The starting design is a 94-residue minibinder that lays two helices against aspartate 1-decarboxylase from Clostridiales Family XVII. Incertae Sedis.

Target sequence: MLRQLLKSKIHRATVTEANLNYVGSLTLGYSLCEAADIWPHEFVHITNINTGIHWVTYVIRDEENEGSVCLNGTAARHFHPGDPVIIMAYGLFSDDEAHSGHRPYFVYVDPDNRITNVRHGEEPFSFPPSP

Starting binder sequence: DYEMLSESVVASLKSIKFHFEGGAKDEIVVHFIERLVEAAAGLSEGELAEVLRNHLEYVNTAREAMEDLRDRGYPGKDVIEQALRVVARVKAAN

In silico complex, binder last:
Amino acid sequence: MLRQLLKSKIHRATVTEANLNYVGSLTLGYSLCEAADIWPHEFVHITNINTGIHWVTYVIRDEENEGSVCLNGTAARHFHPGDPVIIMAYGLFSDDEAHSGHRPYFVYVDPDNRITNVRHGEEPFSFPPSP
Amino acid sequence: DYEMLSESVVASLKSIKFHFEGGAKDEIVVHFIERLVEAAAGLSEGELAEVLRNHLEYVNTAREAMEDLRDRGYPGKDVIEQALRVVARVKAAN
């Protein structure tokens, strides 16, 4: 049986741009994609921490900028530069993969979207690590 | 899938360069080194060599980062040695 499980999460990334006139997508910097195991066109969830809005879209990888977080299309009405966001990727895992100790990657960044920590797994009621 | 794996190799190399030159913690650079090794394992020898040859600037900086970690005795040197073998598939551009 396949189960949908969290694969990775980018915690408190900073929105760098919001472009209403572009085709709907999340443009995500190449370093963020690679750290979180997110491929181009992958389906992702994104939550605006300031407003609580939840959005789903697909990823376009920014090959030139390591830490872009750009909300394209109508998402730009709900996400603005400087907003802190959570980006989550999910995968389909077999019962065997899930039971063999599946632990998502958790990626933490500073306000410039530079990676400061990567954790493999999460304890209940945990707080993000200090930079 | 060649396209996705080759793009992951390139993104990993660029990420190693960016974080190494930016003075990131060793474990962050090593995370991208691990990503590089994983993606490279999915490519044939010829495919990998072609990707690396087309991105020599990043290969050269990534090798520097790997050698620095190895020479300082960073724990987990098995993955660093694997990564050094990956980048050895192409000769330095300089």

Along the binder's first helix, Met4 rests on target Trp39, and Glu7 forms a salt bridge with target Arg61. Binder Ser8, Ala11 and Ser12 gather around target Glu34, while Lys14 reaches target Tyr30 and Glu63. Further along, binder Ser15 hydrogen-bonds to target Ser31, Phe18 lies against target Glu66 and Arg114, and His19 meets target Ile115.

The second helix contributes Ile28, His31, Phe32 and Arg35. Together they cover the target helix bearing Glu34 and Ala35, the loop residue Asp37, and strand residues including Ile115 to Val118.

All structures and binding outcomes here are computed, not measured. Each mutant carries one mutation in the binder and is compared with the reference, the best design up to that point.

## Mutant 1: position 14

Q: What happens when we change lysine 14 to tyrosine?

A: The mutant ranks far worse. Binder Lys14 lies against target Tyr30 and hydrogen-bonds to the backbone of target Glu63. A rigid ring may be unable to copy that arrangement, but the mutant cannot be placed reliably on the target, so its contacts are unknown.

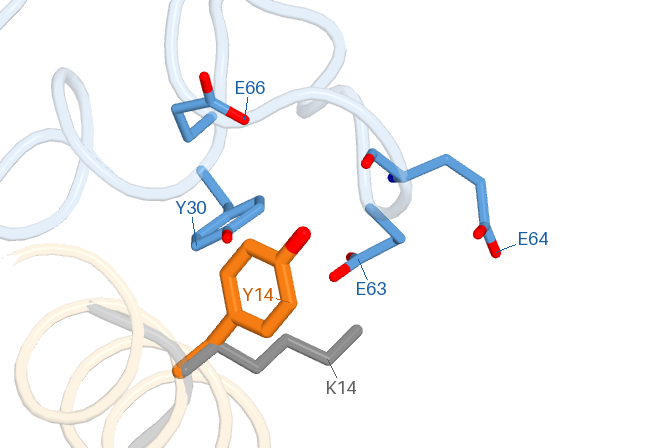
Lysine 14 (gray) to tyrosine (orange), overlaid on the reference pose, with target Tyr30, Glu63, Glu64 and Glu66 in blue. Throughout, dashed lines are the polar contacts of just the one model drawn; only those that persist from model to model count as bonds in the text.

## Mutant 2: position 28

Q: How does the design respond to changing isoleucine 28 to valine?

A: Predicted binding is stronger, and this mutant becomes the reference. Binder Ile28 touches Ile115, Thr116 and Asn117 on a target strand. Valine, one carbon smaller, keeps the first two contacts. It may fit more easily, though the contacts alone do not explain the gain.

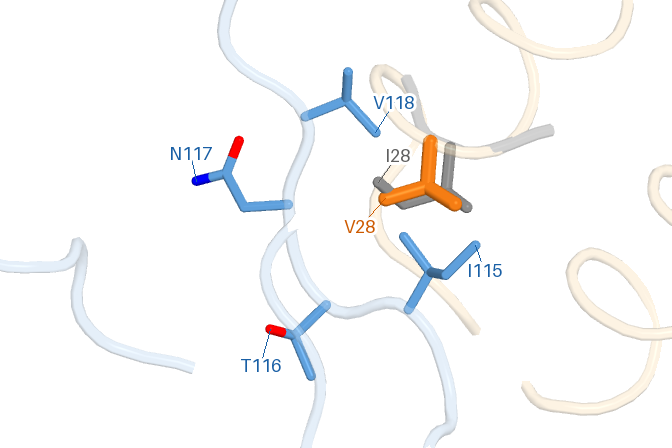
Isoleucine 28 to valine, beside target Ile115 through Val118.

## Mutant 3: position 8

Q: What comes of changing serine 8 to tyrosine?

A: The modelled interface deteriorates sharply. Binder Ser8 hydrogen-bonds to target Glu34, whereas tyrosine only leans against it. Both side chains carry a hydroxyl, but tyrosine probably holds it too far out to meet the same carboxylate.

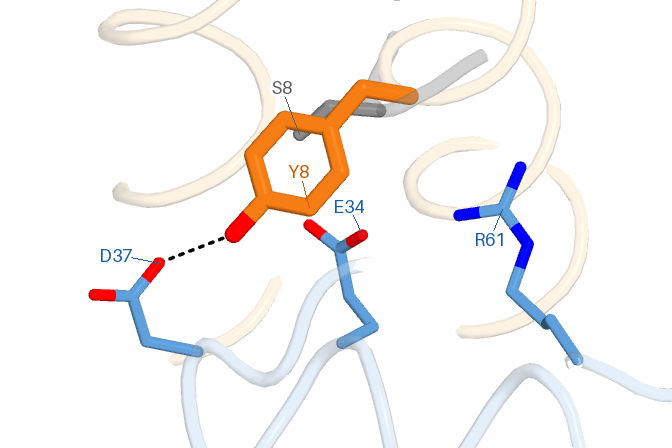
Serine 8 to tyrosine, with target Glu34, Asp37 and Arg61.

## Mutant 4: position 7

Q: And next door, glutamate 7 to glycine?

A: This mutant is expected to be a much stronger binder, and Gly7 joins Val28 in the reference. Despite its salt bridge in the starting design, binder Glu7 by now only grazes target Pro40 and Arg61. Glycine keeps just a faint contact with Arg61. No new contact explains the gain, but shedding a poorly paired negative charge near an acidic surface may help.

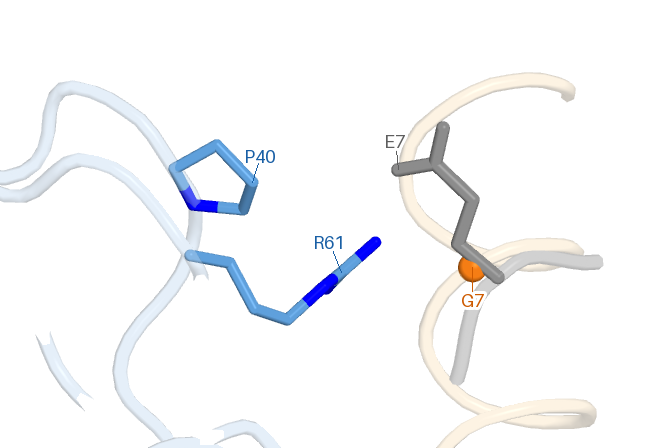
Glutamate 7 to glycine, near target Pro40 and Arg61.

## Mutant 5: position 32

Q: What does adding a hydroxyl do, taking phenylalanine 32 to tyrosine?

A: The modelled interaction gets weaker. Binder Phe32 sits against target Glu34, Ala35 and Ile115. Tyrosine keeps all three and adds hydrogen bonds to the side chain and backbone of target Ser31. Those bonds may not repay the cost of stripping water from a hydroxyl in this partly nonpolar spot.

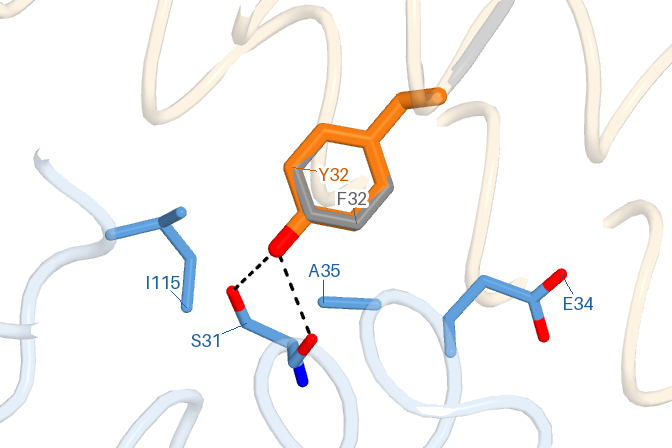
Phenylalanine 32 to tyrosine, among target Ser31, Glu34, Ala35 and Ile115.

## Mutant 6: position 14

Q: How does lysine 14 to glutamine fare?

A: Predicted binding is much weaker. Glutamine preserves both the contact with target Tyr30 and the hydrogen bond to the Glu63 backbone, although binder Val28 loses touch with target Thr116. With the local contacts so similar, the likely loss is lysine's positive charge, which suits the target's acidic loop.

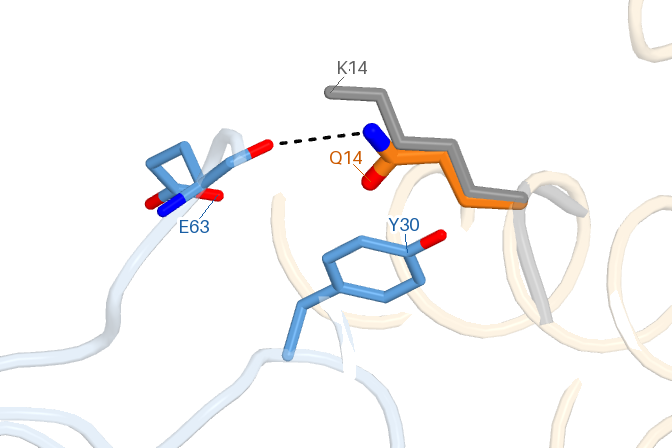
Lysine 14 to glutamine, with target Tyr30 and Glu63.

## Mutant 7: position 31

Q: What follows from changing histidine 31 to serine?

A: The design ranks worse. Binder His31 contacts target Ala35, Tyr105 and Val118 and hydrogen-bonds to the Ala35 backbone. Serine reaches only Val118, apparently too short to span the patch. Binder Arg35 picks up a bond to that backbone but loses its salt bridges to target Glu34 and Asp37, and binder Ser12 sits less snugly against Glu34.

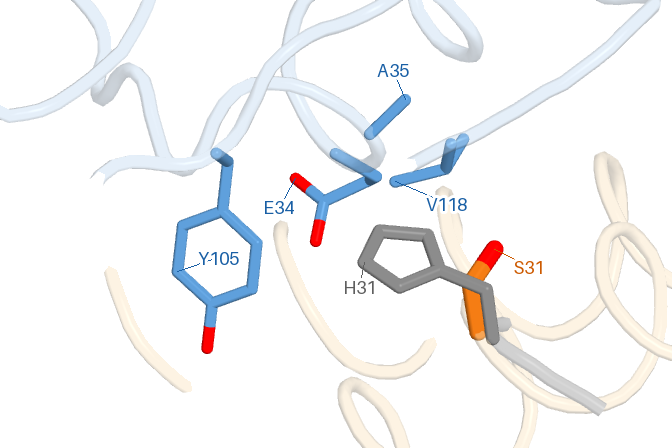
Histidine 31 to serine, facing target Glu34, Ala35, Tyr105 and Val118.

## Mutant 8: position 12

Q: What is the effect of serine 12 to alanine?

A: Predicted binding is about the same, so the reference stays. Alanine still touches target Glu34 but gives up serine's hydrogen bond to it, and binder Met4 loses a contact with target Pro40. The bond seems dispensable, perhaps because binder Ser8 and Arg35 also engage Glu34.

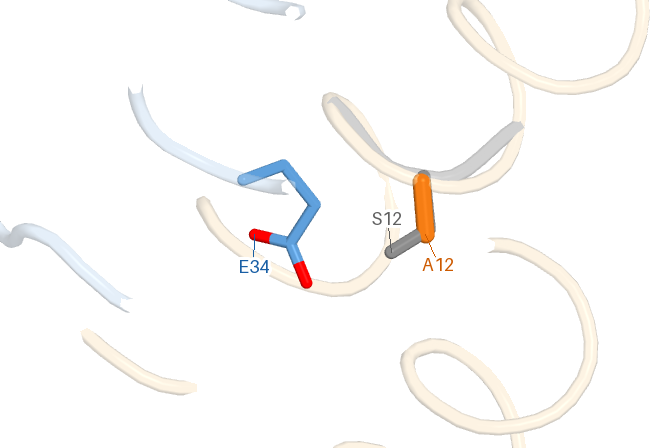
Serine 12 to alanine, beside target Glu34.

## Mutant 9: position 27

Q: Where does glutamate 27 to glutamine leave the design?

A: It ranks about level with the reference, and the mutation is not kept. On the binder's second helix, Glu27 hardly reaches target Asn117. Glutamine settles against that residue and hydrogen-bonds to it, while binder Ser12 loses its packing against target Glu34. The changes may offset each other, or a bond at the interface's edge may be worth little.

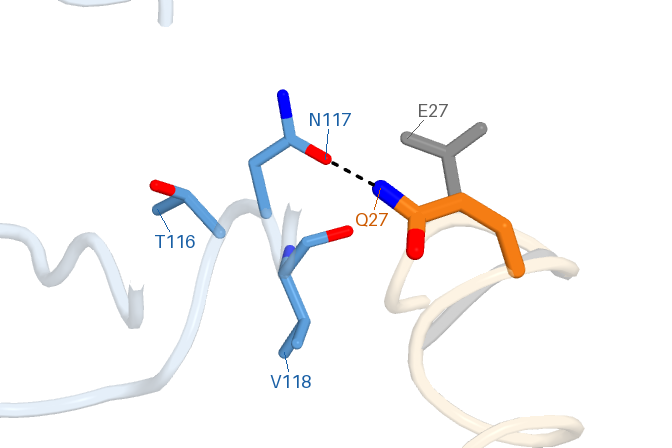
Glutamate 27 to glutamine, near target Thr116, Asn117 and Val118.

## Mutant 10: position 12

Q: What about serine 12 to leucine?

A: The modelled interaction is essentially unchanged, and serine stays. Leucine rests on target Glu34 without serine's hydrogen bond. Binder Ser15 also loses its bond to target Ser31, and binder Arg35 its packing and salt bridge with Glu34. The contacts do not explain why these losses cost so little.

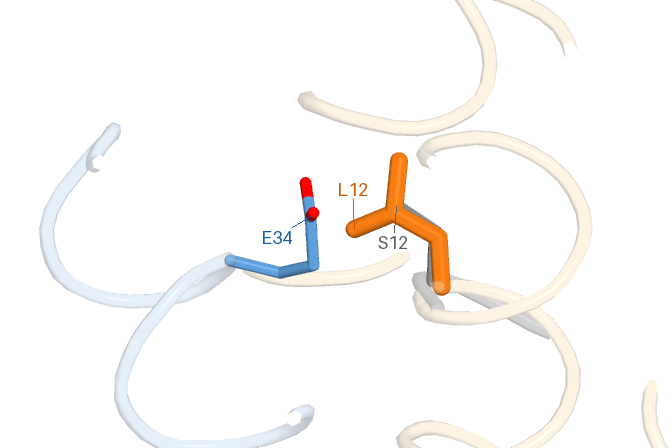
Serine 12 to leucine, next to target Glu34.

## Mutant 11: position 19

Q: What happens on swapping rings, histidine 19 to tyrosine?

A: The modelled interface improves, and the reference now carries Gly7, Tyr19 and Val28. In the outgoing reference, binder His19 hydrogen-bonds to target Ser31 and touches Ile115. Tyrosine trades that bond for one to the Ile115 backbone and lies against both Arg114 and Ile115. Its greater length seems to suit the distance to this target strand.

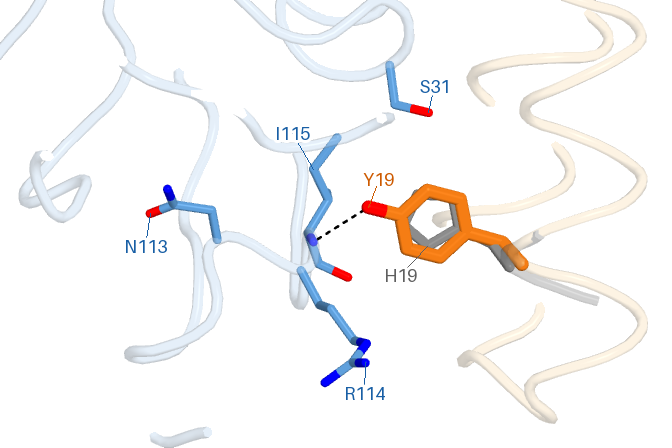
Histidine 19 to tyrosine, with target Ser31, Asn113, Arg114 and Ile115.

## Mutant 12: position 11

Q: How does alanine 11 to glutamate compare?

A: This mutant is expected to be a far weaker binder. Binder Ala11 tucks its methyl group against target Glu34. Glutamate instead extends to target Tyr30 and Arg61, bringing its charge close to Glu63. Repulsion between the two carboxylates is a likely cause, perhaps compounded by crowding.

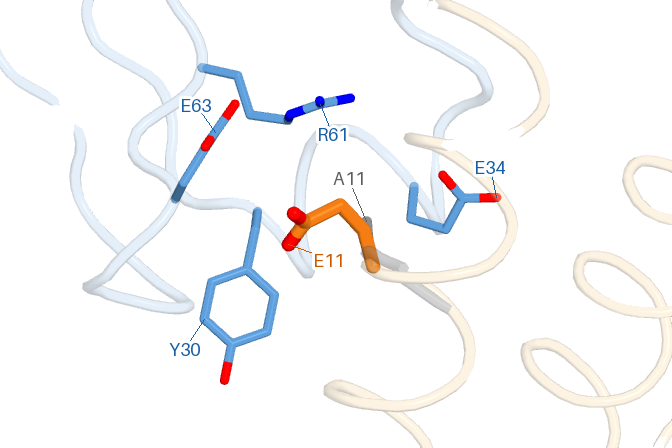
Alanine 11 to glutamate, among target Tyr30, Glu34, Arg61 and Glu63.

## Mutant 13: position 35

Q: What does arginine 35 to tyrosine do?

A: The modelled interaction gets much weaker. Binder Arg35 forms salt bridges with target Glu34 and Asp37 and hydrogen-bonds to the Glu34 backbone. Tyrosine touches both residues and bonds to Asp37, but a neutral ring is probably a poor substitute for a charge between two acids. Elsewhere, binder Ser15 gains packing against target Ser31, while Ser12 loses its bond to target Glu34 and Val28 its contact with target Thr116.

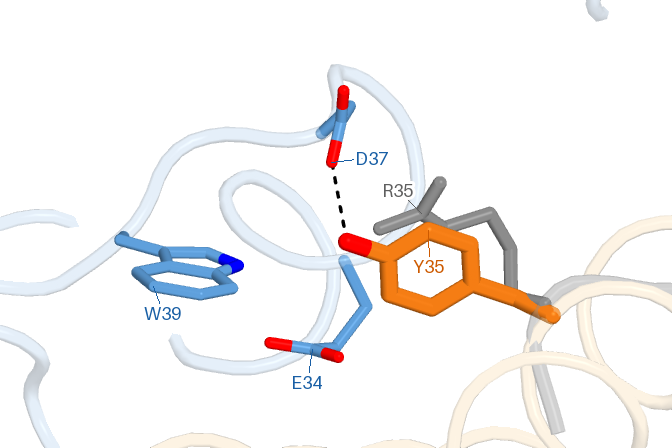
Arginine 35 to tyrosine, facing target Glu34, Asp37 and Trp39.

## Mutant 14: position 28

Q: What if we return valine 28 to isoleucine?

A: The two rank about the same, and valine is retained. Both contact target Ile115 and Thr116. Valine's earlier advantage therefore seems to depend on the rest of the binder, which has since changed at positions 7 and 19. This time, isoleucine does not extend to target Asn117.

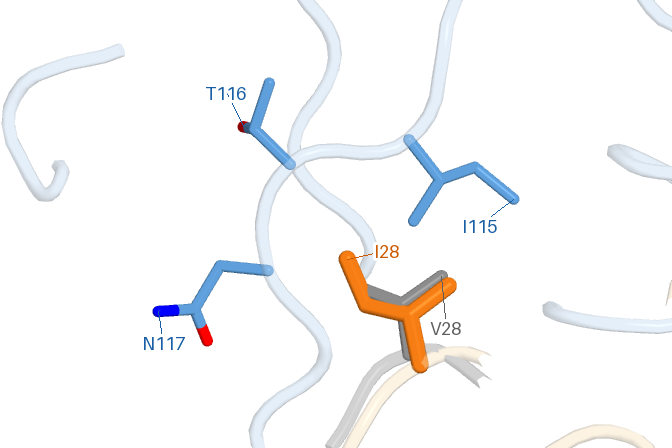
Valine 28 to isoleucine, beside target Ile115, Thr116 and Asn117.

## Mutant 15: position 28

Q: And valine 28 to methionine?

A: Predicted binding is weaker. Methionine keeps valine's contacts with target Ile115 and Thr116 and adds Asn117 and Val118. Touching more residues need not mean fitting better: a long, flexible chain may cost more to hold in place than a compact, branched one.

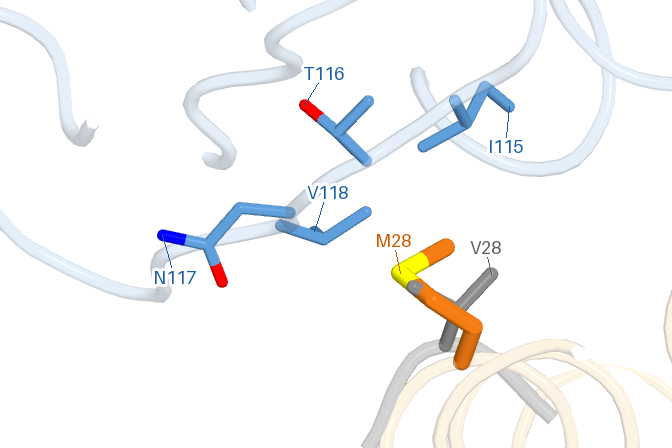
Valine 28 to methionine, along target Ile115 through Val118.

## Mutant 16: position 11

Q: How does alanine 11 to leucine turn out?

A: The modelled interface deteriorates. Leucine keeps alanine's contact with target Glu34 and spreads to Tyr30 and Arg61, while binder Lys25 gains hydrogen bonds to the backbone of target Ser130 and Pro131. The extra bulk may nudge the helix out of position. Since glutamate does more harm here, both size and charge probably matter.

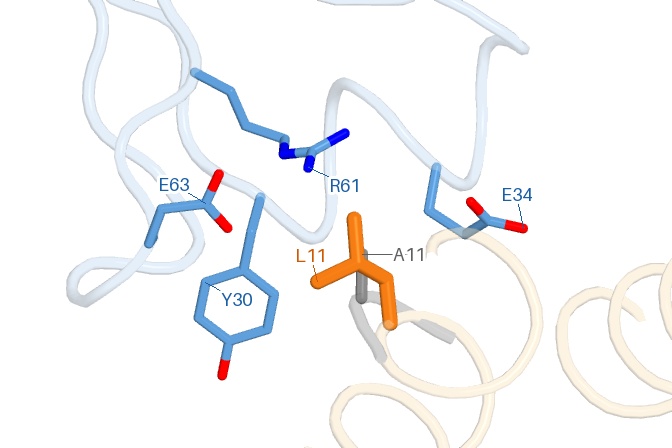
Alanine 11 to leucine, with target Tyr30, Glu34, Arg61 and Glu63.

## Mutant 17: position 19

Q: What results from tyrosine 19 to glutamate?

A: The mutant ranks far worse. Glutamate makes a salt bridge with target Arg114, but gives up tyrosine's packing against Arg114 and Ile115 and its bond to the Ile115 backbone. Binder Val28 also parts from target Thr116. One charge pair apparently cannot replace a ring that covers the strand.

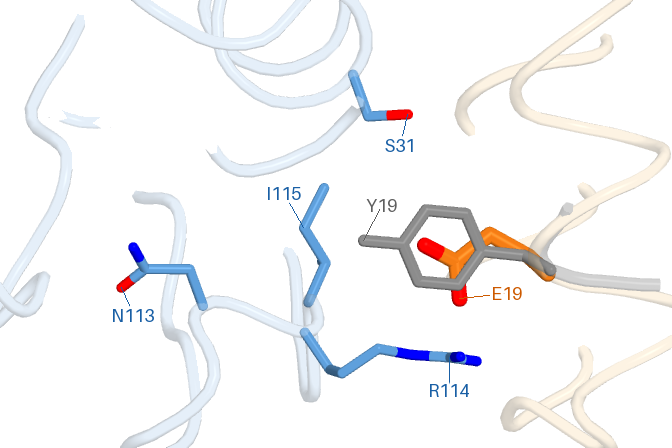
Tyrosine 19 to glutamate, near target Ser31, Asn113, Arg114 and Ile115.

## Mutant 18: position 14

Q: What is the outcome of lysine 14 to valine?

A: Predicted binding is far weaker. Valine still touches target Tyr30 but cannot make lysine's hydrogen bond to the Glu63 backbone. A new bond from binder Lys25 to the backbone of target Ser130 does not compensate. Tyrosine, glutamine and valine all remove the positive charge, which suggests a shared cause.

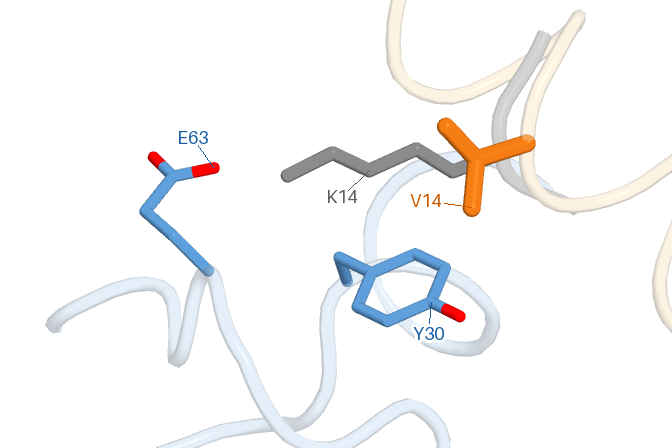
Lysine 14 to valine, beside target Tyr30 and Glu63.

## The best design

Mutant 11 is the best of the series. It combines glutamate 7 to glycine, histidine 19 to tyrosine and isoleucine 28 to valine. It ranks far better than the starting design, and its interface is predicted with confidence.

Final binder sequence: DYEMLSGSVVASLKSIKFYFEGGAKDEVVVHFIERLVEAAAGLSEGELAEVLRNHLEYVNTAREAMEDLRDRGYPGKDVIEQALRVVARVKAAN

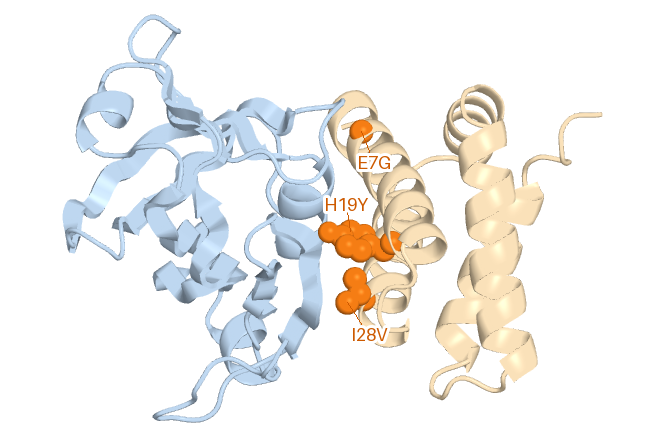
The final complex, with the target in pale blue, the binder in pale orange and the side chains that differ from the start as orange spheres.

## What this target wants

The predictions favor positive charge facing the target's acidic residues: binder Lys14 by target Tyr30 and Glu63, and binder Arg35 between target Glu34 and Asp37. Close to Glu34, they favor small residues on the binder, namely a hydrogen-bonding serine at 8 and alanine at 11. Binder position 12 is more forgiving, accepting serine, alanine or leucine, and 27 takes glutamate or glutamine.

Toward the target's strands, the preferred binder residues are tyrosine at 19 for packing and a backbone hydrogen bond, and compact valine at 28, with isoleucine comparable in the final setting. Binder His31 and Phe32 supply rings that span from the target's helix to its strands.

The predictions argue against glutamate at binder positions 7, 11 and 19, neutral replacements at 14 and 35, and bulk at 8 and 11. They also disfavor methionine at 28, serine at 31 and an added hydroxyl at 32. On this surface, they reward suitable charge and size more consistently than extra contacts.